# Designing a nanobody against an HTH APSES-type domain-containing protein from Agaricomycetes

Target: MSAQPSEQSTSGPRFRPYASPNHHVTKGRYITSNDPRGYIPVYEYPLNGQWIMLDMDDGYVLWTGIWKALGNNKADIVKIVDSQPDLAPRLRRVRGGYLKIQGTWMPYEIALRLARRVAWPIRHDLVPLFG

Starting nanobody (both chains numbered sequentially): QVQLVESGGGLVQPGGSLRLSCAASGFSIIFYALSWVRQAPGEGFEWVSSINVVDETYDGDSAKGRFTTSRDDAKNTLYLQMSNLQPEDTGVYYCATGTRFSDPSAFDSWGQGTQVTVSS

The predicted pose of the binder on its target:
């Protein structure tokens, strides 16, 4: 029988970081009016002067953190991702609240697929996020 | 020198299959959405299909159910697998880069094209 995606979680945080000896993942909660919950609850860790963040509730990933940790600038996010009509409506943009949470957030699976293609240089540092 | 080179076209009978390739050089396809576009004799360009930067594919009406778009980043190559070809699929097939699907005027780079002829 071929494998199929399935959802197992029924309550509480549905996304958890993978264990890594090289990165210490902590929890955070960041107030912002740019989210219907009034805040964004995250697992987070620093990388290359940036923050890697995973939303505890829905698995959205702060792509801006990953992209800048690669040494790139945020203007490229607009060109590659934000300006694409097929992707833009699926993204969450945070422009208010703490600076560290500001940027483009994307669904976990989207972030994973994009990271496989463009974040290879830091792949070992993304283990807490993607395994 | 940014370059896209299509290949794999040819003469095929109705109902037949072809696989087109688009080899890119001078840039990496990793960072780009890619599209197939075709032009029948005496007509404008028709969008066939696209693949975005996260490997999701989008098909025009002519491609749905018959054509499959894919890519291989290691080979820097885009593919179009065509099946159940019909005479109305005859034309020159191009690959192109761009961020706006279905709007060929927005594409930045184009290949020279490869001829597909479906005739008995």
């Amino acid at each position: 029988m071929s494998a199929q995606p399935s959802e197992q979680s029924t309550s509480g945080p549905r996304f958890r970081p993978y264990a890594s000896p090289n990165h210490h993942v902590t929890k955070g909660r960041y107030i912002t009016s740019n989210d219907p919950r009034g805040y964004i609850p995250v697992y987070e860790y620093p990388l290359n002067g940036q923050w890697i963040m995973l939303d505890m509730d829905d698995g959205y990933v702060l792509w801006t953190g990953i992209w800048k940790a690669l040494g790139n600038n945020k203007a490229d996010i607009v060109k590659i991702v934000d300006s694409q009509p097929d992707l833009a409506p699926r993204l969450r943009r945070v422009r208010g609240g703490y600076l560290k949470i500001q940027g483009t957030w994307m669904p976990y699976e989207i972030a994973l697929r994009l990271a496989r293609r463009v974040a290879w240089p830091i792949r070992h540092d993304l283990v807490p996020l993607f395994g | 020198q940014v370059q896209l080179v299509e290949s794999g076209g040819g003469l095929v009978q109705p109902g037949g299959s072809l696989r087109l390739s688009c080899a890119a050089s001078g840039f990496s396809i990793i960072f780009y959405a890619l599209s197939w576009v075709r032009q029948a004799p005496g007509e404008g360009f028709e969008w066939v299909s696209s693949i975005n930067v996260v490997d999701e594919t989008y098909d025009g009406d002519s491609a749905k159910g018959r054509f499959t778009t894919s890519r291989d980043d290691a080979k820097n190559t885009l593919y179009l697998q065509m099946s159940n070809l019909q005479p109305e699929d005859t034309g020159v097939y191009y690959c192109a880069t761009g961020t706006r699907f279905s709007d060929p005027s927005a594409f930045d780079s184009w290949g020279q094209g490869t001829q597909v002829t479906v005739s008995s």

All structures and binding effects here are computed rather than measured, and could be mistaken.

## Mutant 1: I30L + V54L

Against the target, I30L + V54L is predicted to perform worse than the starting design. The nanobody's Ile30, in CDR1, lies against target Arg117 and Val118, while Val54, in CDR2, meets a helical patch of Ile110, Arg113 and Leu114. Leucine keeps both positions hydrophobic but branches farther from the backbone, so shape may matter. The mutant cannot be placed reliably, leaving its contacts unknown.

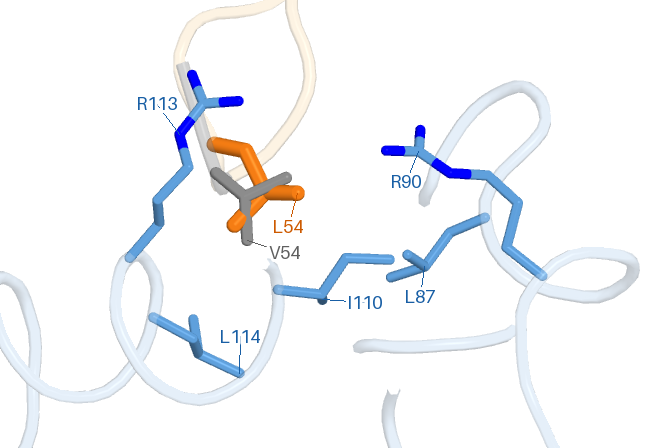
V54L beside target Ile110, Arg113 and Leu114, with the old side chain gray, the new one orange and target residues blue. Dashes in these pictures mark polar contacts in a single prediction; some don't hold up in repeat predictions, and the text doesn't count them.

## Mutant 2: V53L + V54Y

By the model's reckoning, V53L + V54Y is a weaker binder than the starting design. In CDR2, Val53 rests on target Gln84 and hydrogen-bonds through its backbone to Arg117. Enlarging it and its neighbor together may crowd the loop against the helix, though no dependable pose confirms this.

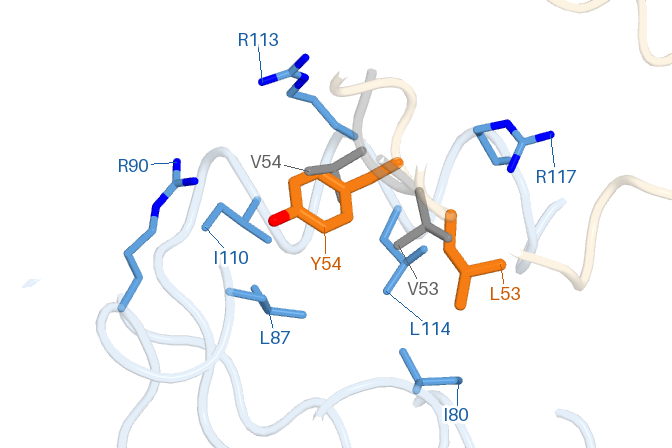
V53L and V54Y near target Ile110, Leu114 and Arg117.

## Mutant 3: E56R + T99N

Scored against the starting design, E56R + T99N has poorer predicted binding. Glu56, in CDR2, forms salt bridges with target Arg90 and Arg113, whereas Thr99, in CDR3, only grazes Gln84 and Pro85. The new arrangement is uncertain, but facing two arginines with another is the likelier problem.

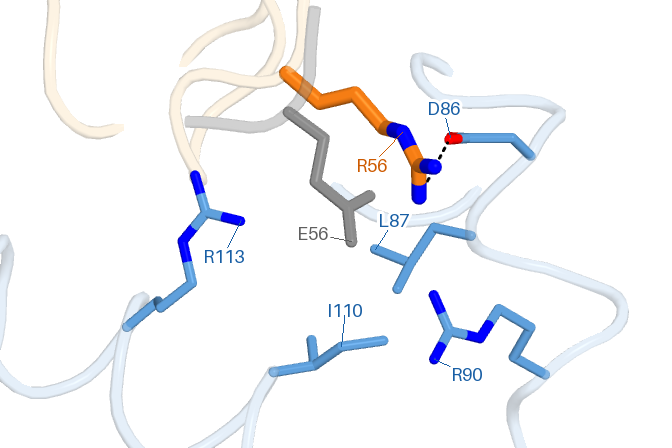
E56R near target Asp86, Arg90 and Arg113.

## Mutant 4: I30K + N52H + T99F + F101Y

I30K + N52H + T99F + F101Y is predicted to perform far worse than the starting design. Asn52 in CDR2 hydrogen-bonds to target Asp86, and Phe101 in CDR3 leans on the same loop residue. New rings at 52 and 99 could crowd that loop, but without a settled pose no replacement can be singled out.

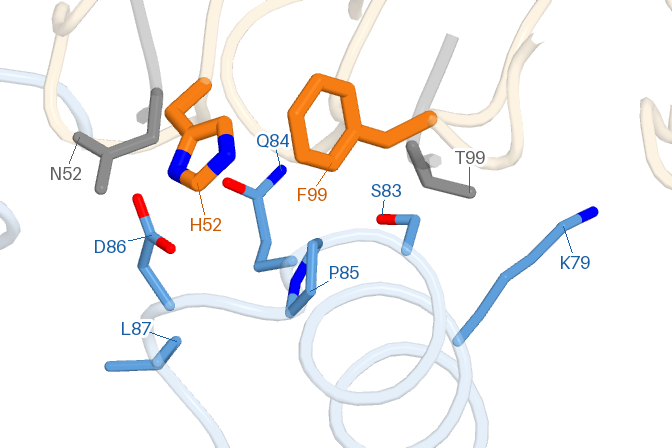
N52H and T99F around target Gln84, Pro85 and Asp86.

## Mutant 5: I30K + F31Y + E56Y + T99V

The model rates I30K + F31Y + E56Y + T99V a weaker binder than the starting design. Phe31, in CDR1, covers target Trp67, Ile80 and Val118, and tyrosine preserves its ring. Tyrosine at 56, however, cannot form salt bridges. That is a plausible cost, although the mutant's placement is unresolved.

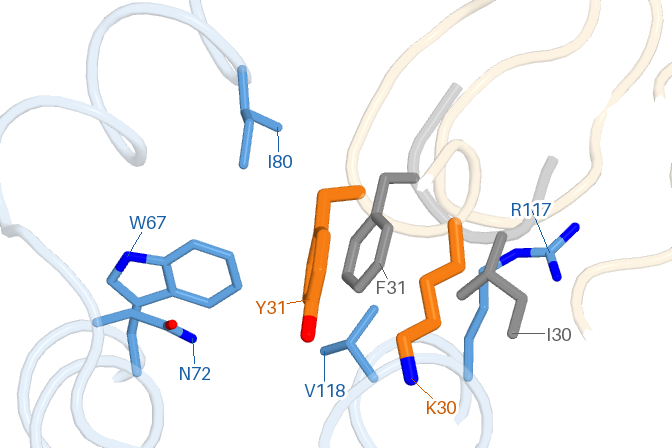
F31Y and I30K near target Trp67, Ile80, Arg117 and Val118.

## Mutant 6: V54M + Y58H

Set against the starting design, V54M + Y58H is computed to bind less well. Tyr58, in CDR2, both touches and hydrogen-bonds to target Asp86. Histidine has less reach, and methionine swaps the compact Val54 for a flexible chain. Either could loosen the fit, and no trustworthy pose distinguishes them.

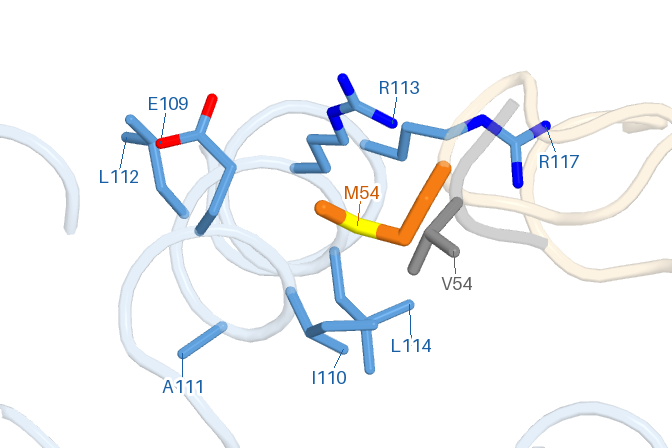
V54M, laid onto the earlier design's pose, beside target Ile110, Arg113 and Leu114.

## Mutant 7: F31K + E56D + Y58L + T99S

F31K + E56D + Y58L + T99S is expected to perform worse than the starting design. The nanobody loses aromatic rings at 31 and 58, while Asp56 keeps the charge but may fall short of the target's arginines. These remain inferences, since the complex is poorly defined.

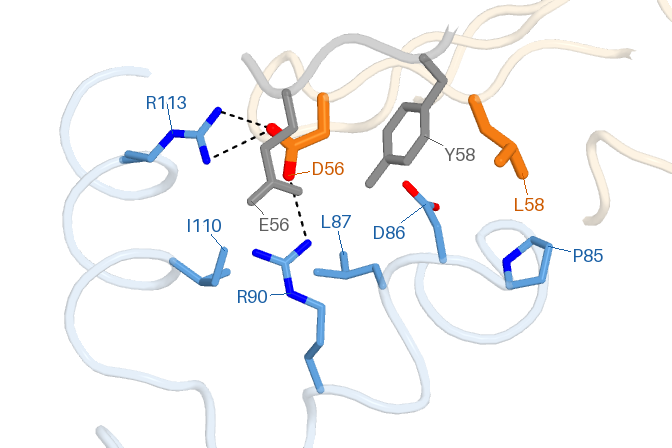
E56D and Y58L near target Asp86, Arg90 and Arg113.

## Mutant 8: A33S + N52L + E56Q + Y58W

By the model's reckoning, A33S + N52L + E56Q + Y58W binds far more weakly than the starting design. Ala33, in CDR1, only brushes target Gln84. The CDR2 replacements remove the polar groups that bonded to Asp86 and the charge that paired with Arg90 and Arg113. No convincing pose emerges to show whether anything compensates.

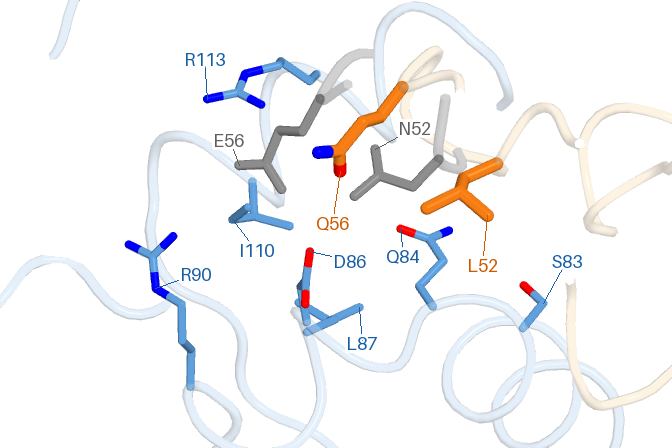
E56Q and N52L near target Asp86, Arg90 and Arg113.

## Mutant 9: V54I + E56K + S102E + D103N

Compared with the starting design, V54I + E56K + S102E + D103N has worse predicted binding. Ser102 and Asp103, in CDR3, had no lasting target contact, and Ile54 adds just one carbon. The pose is uncertain, but charge reversal at 56 again looks suspect.

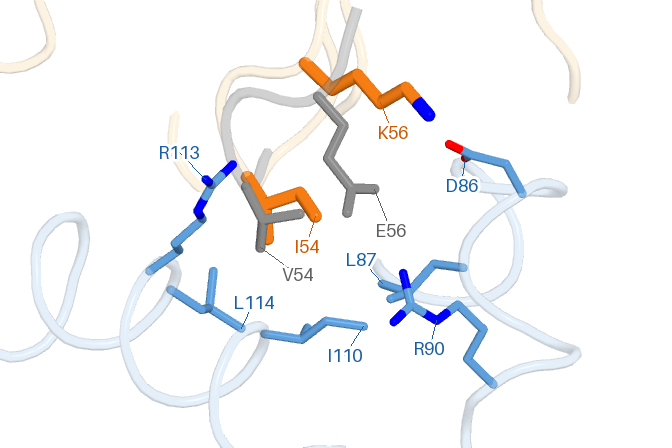
V54I and E56K near target Arg90, Ile110, Arg113 and Leu114.

## Mutant 10: N52D + F101V

N52D + F101V is predicted to perform far worse than the starting design. Both original side chains meet target Asp86. Asp52 would offer a negative charge in place of a hydrogen-bond donor, and Val101 less surface. Repulsion is a reasonable guess, with no reliable structure to check it.

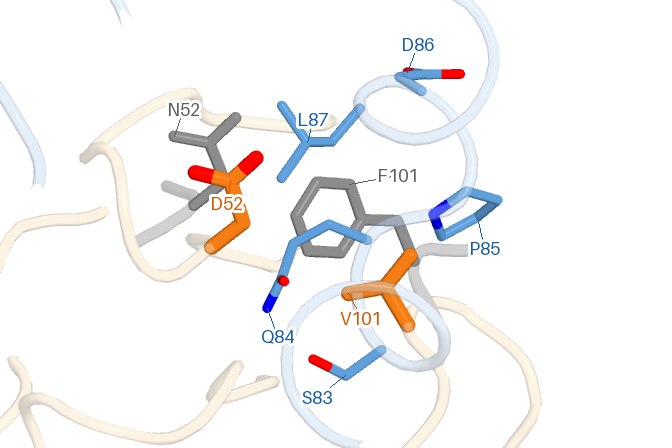
N52D and F101V beside target Gln84, Pro85 and Asp86.

## Mutant 11: I30W + F31K + V53Q + D55W

The model makes I30W + F31K + V53Q + D55W a far weaker binder than the starting design. Asp55, in CDR2, only skims target Arg117. The mutant cannot be positioned with confidence, but it puts bulky tryptophans near that arginine and a charge where Phe31 covered hydrophobic surface, and either could be costly.

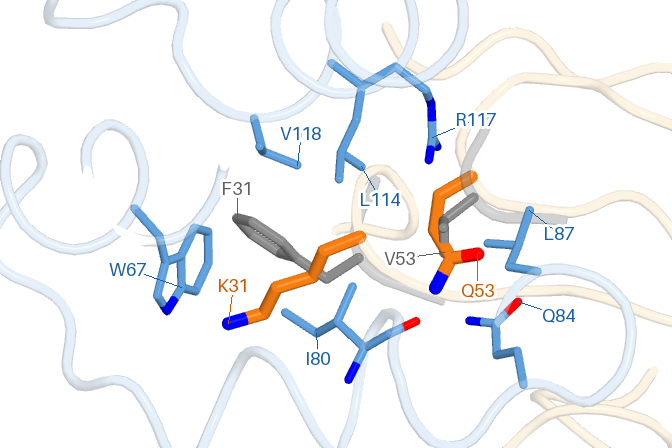
V53Q and F31K, laid onto the earlier design's pose, near target Trp67, Ile80, Gln84 and Val118.

## Mutant 12: F31Y + V54I

Scored against the starting design, F31Y + V54I has better predicted binding and becomes the best design so far. Tyr31 still covers target Trp67, Ile80 and Val118. Ile54 keeps valine's partners and also reaches Leu87, although Ile30 loses its backbone hydrogen bond to Arg117.

Isoleucine retains valine's branching near the backbone, so it may fill more space without disturbing the fit. Neither replacement is isolated, but their appearance in mutants 5 and 9 suggests that other changes caused those setbacks.

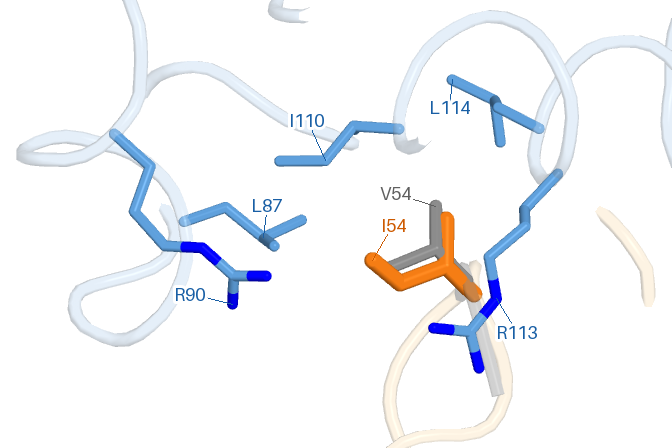
V54I among target Leu87, Ile110, Arg113 and Leu114.

## Mutant 13: Y32N + D55N + F101S + S102R

Y32N + D55N + F101S + S102R is predicted to outperform the best design so far, and all four replacements carry forward. In CDR3, Arg102 gains a salt bridge to target Asp86, while Ser101 gives up phenylalanine's contact there. In CDR1, Asn32 grazes Gln84, where tyrosine had no steady partner. Asn55 loses the salt bridge that Asp55 made with Arg117 in mutant 12.

Elsewhere, Ile30 recovers its backbone bond, Asn52 stops bonding to Asp86, Ile54 leaves Leu87, and Glu56 no longer sits close to the like-charged Asp86. Better charge pairing around Asp86 may outweigh the losses.

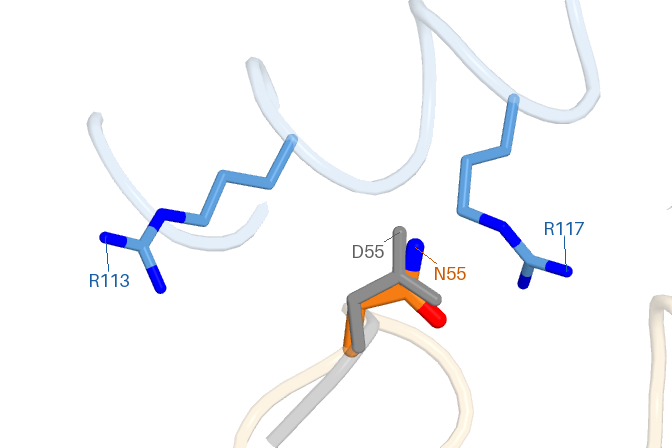
D55N beside target Arg113 and Arg117.

## Mutant 14: N52D + Y58M

By the model's reckoning, N52D + Y58M is far weaker than the best design so far. Methionine removes the ring resting on target Asp86 and the hydroxyl now bonded to Arg90. The mutant has no credible pose. Asn52 was only brushing Gln84, so its contacts do not explain the drop, yet every mutant replacing it has fared very poorly.

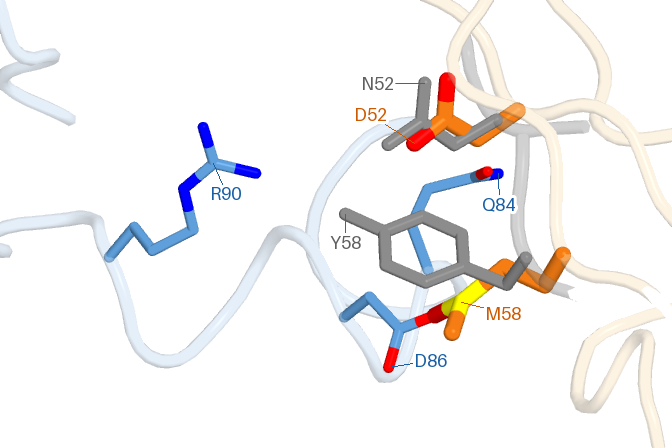
Y58M and N52D near target Gln84, Asp86 and Arg90.

## Mutant 15: Y31F + A33H + R100V + R102L

Against the best design so far, Y31F + A33H + R100V + R102L has equivalent predicted binding and is not kept. Phe31 covers the same patch as tyrosine. His33 touches and hydrogen-bonds to target Gln84, while Val53 loses its hold there. In CDR3, position 100 stays peripheral and Leu102 forfeits the Asp86 salt bridge.

Asn52 regains its bond to Asp86 and Ile54 returns to Leu87, but Glu56 again nears Asp86. The gains and losses seem to cancel.

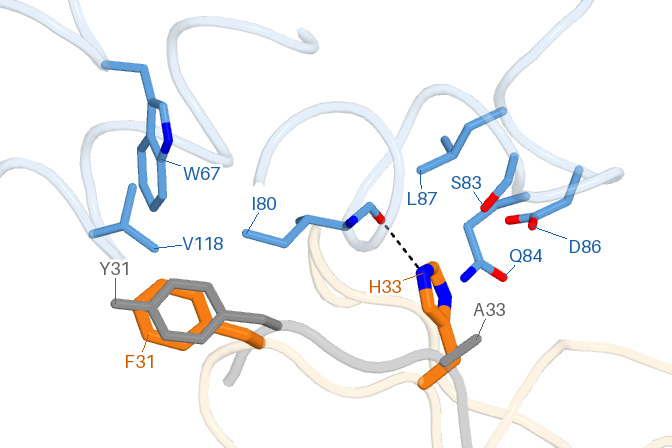
Y31F and A33H near target Trp67, Ile80, Gln84 and Val118.

## Mutant 16: I29G + I30R

I29G + I30R is predicted to perform better than the best design so far, and both replacements stay. Position 29, in CDR1, has no steady target contact before or after. Arg30 keeps the backbone bond to target Arg117 and adds a hydrogen bond to that residue's backbone, despite their like charges.

The nanobody's Phe27 now settles on target Asp76 and Ile80, and Tyr31 gains a backbone hydrogen bond with Gln84. Glycine may let CDR1 reshape, but the two replacements cannot be separated.

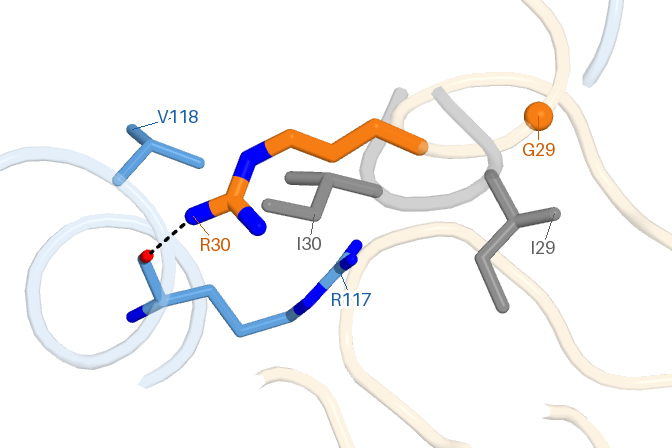
I30R and I29G beside target Arg117 and Val118.

## What the predictions favor

Mutant 16 is the best overall, carrying I29G + I30R + F31Y + Y32N + V54I + D55N + F101S + S102R. Its predicted binding is far better than the starting design's, with moderate confidence in the interface.

Final nanobody: QVQLVESGGGLVQPGGSLRLSCAASGFSGRYNALSWVRQAPGEGFEWVSSINVINETYDGDSAKGRFTTSRDDAKNTLYLQMSNLQPEDTGVYYCATGTRSRDPSAFDSWGQGTQVTVSS

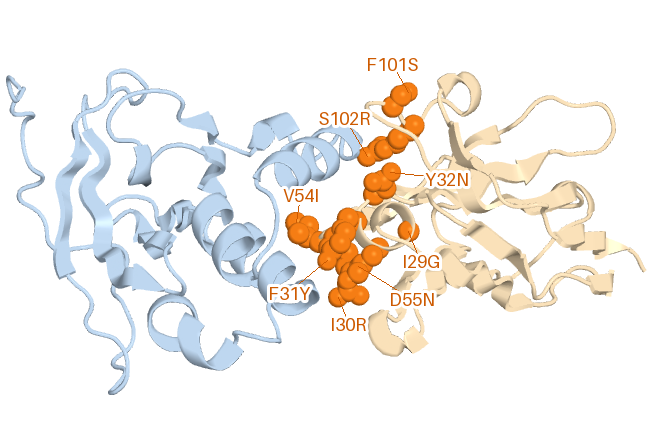
The final complex, target pale blue and nanobody pale orange, with side chains that differ from the start as orange spheres.

On the target's helices, the predictions favor aromatic and compact hydrophobic side chains. The nanobody needs a ring at 31 over Trp67, Ile80 and Val118, supported by Phe27 on Asp76, Lys79 and Ile80. Val53 suits the surface of Ile80, Gln84 and Leu114, and isoleucine or valine at 54 suits Ile110, Arg113 and Leu114.

Around these, they favor complementary charges: the nanobody's Glu56 with target Arg90 and Arg113, framework Asp73 with Arg117, Arg100 with Asp82, and Arg102 with Asp86, though mutant 15 suggests the last two can be traded for other contacts. Arg30, alongside Gly29, contributes hydrogen bonds to target Arg117.

They argue against replacing Asn52, Glu56 or Tyr58, putting lysine at 31, enlarging 53, or using leucine, methionine or tyrosine at 54. Each of these was tried only in combination, so the individual penalties remain inferred.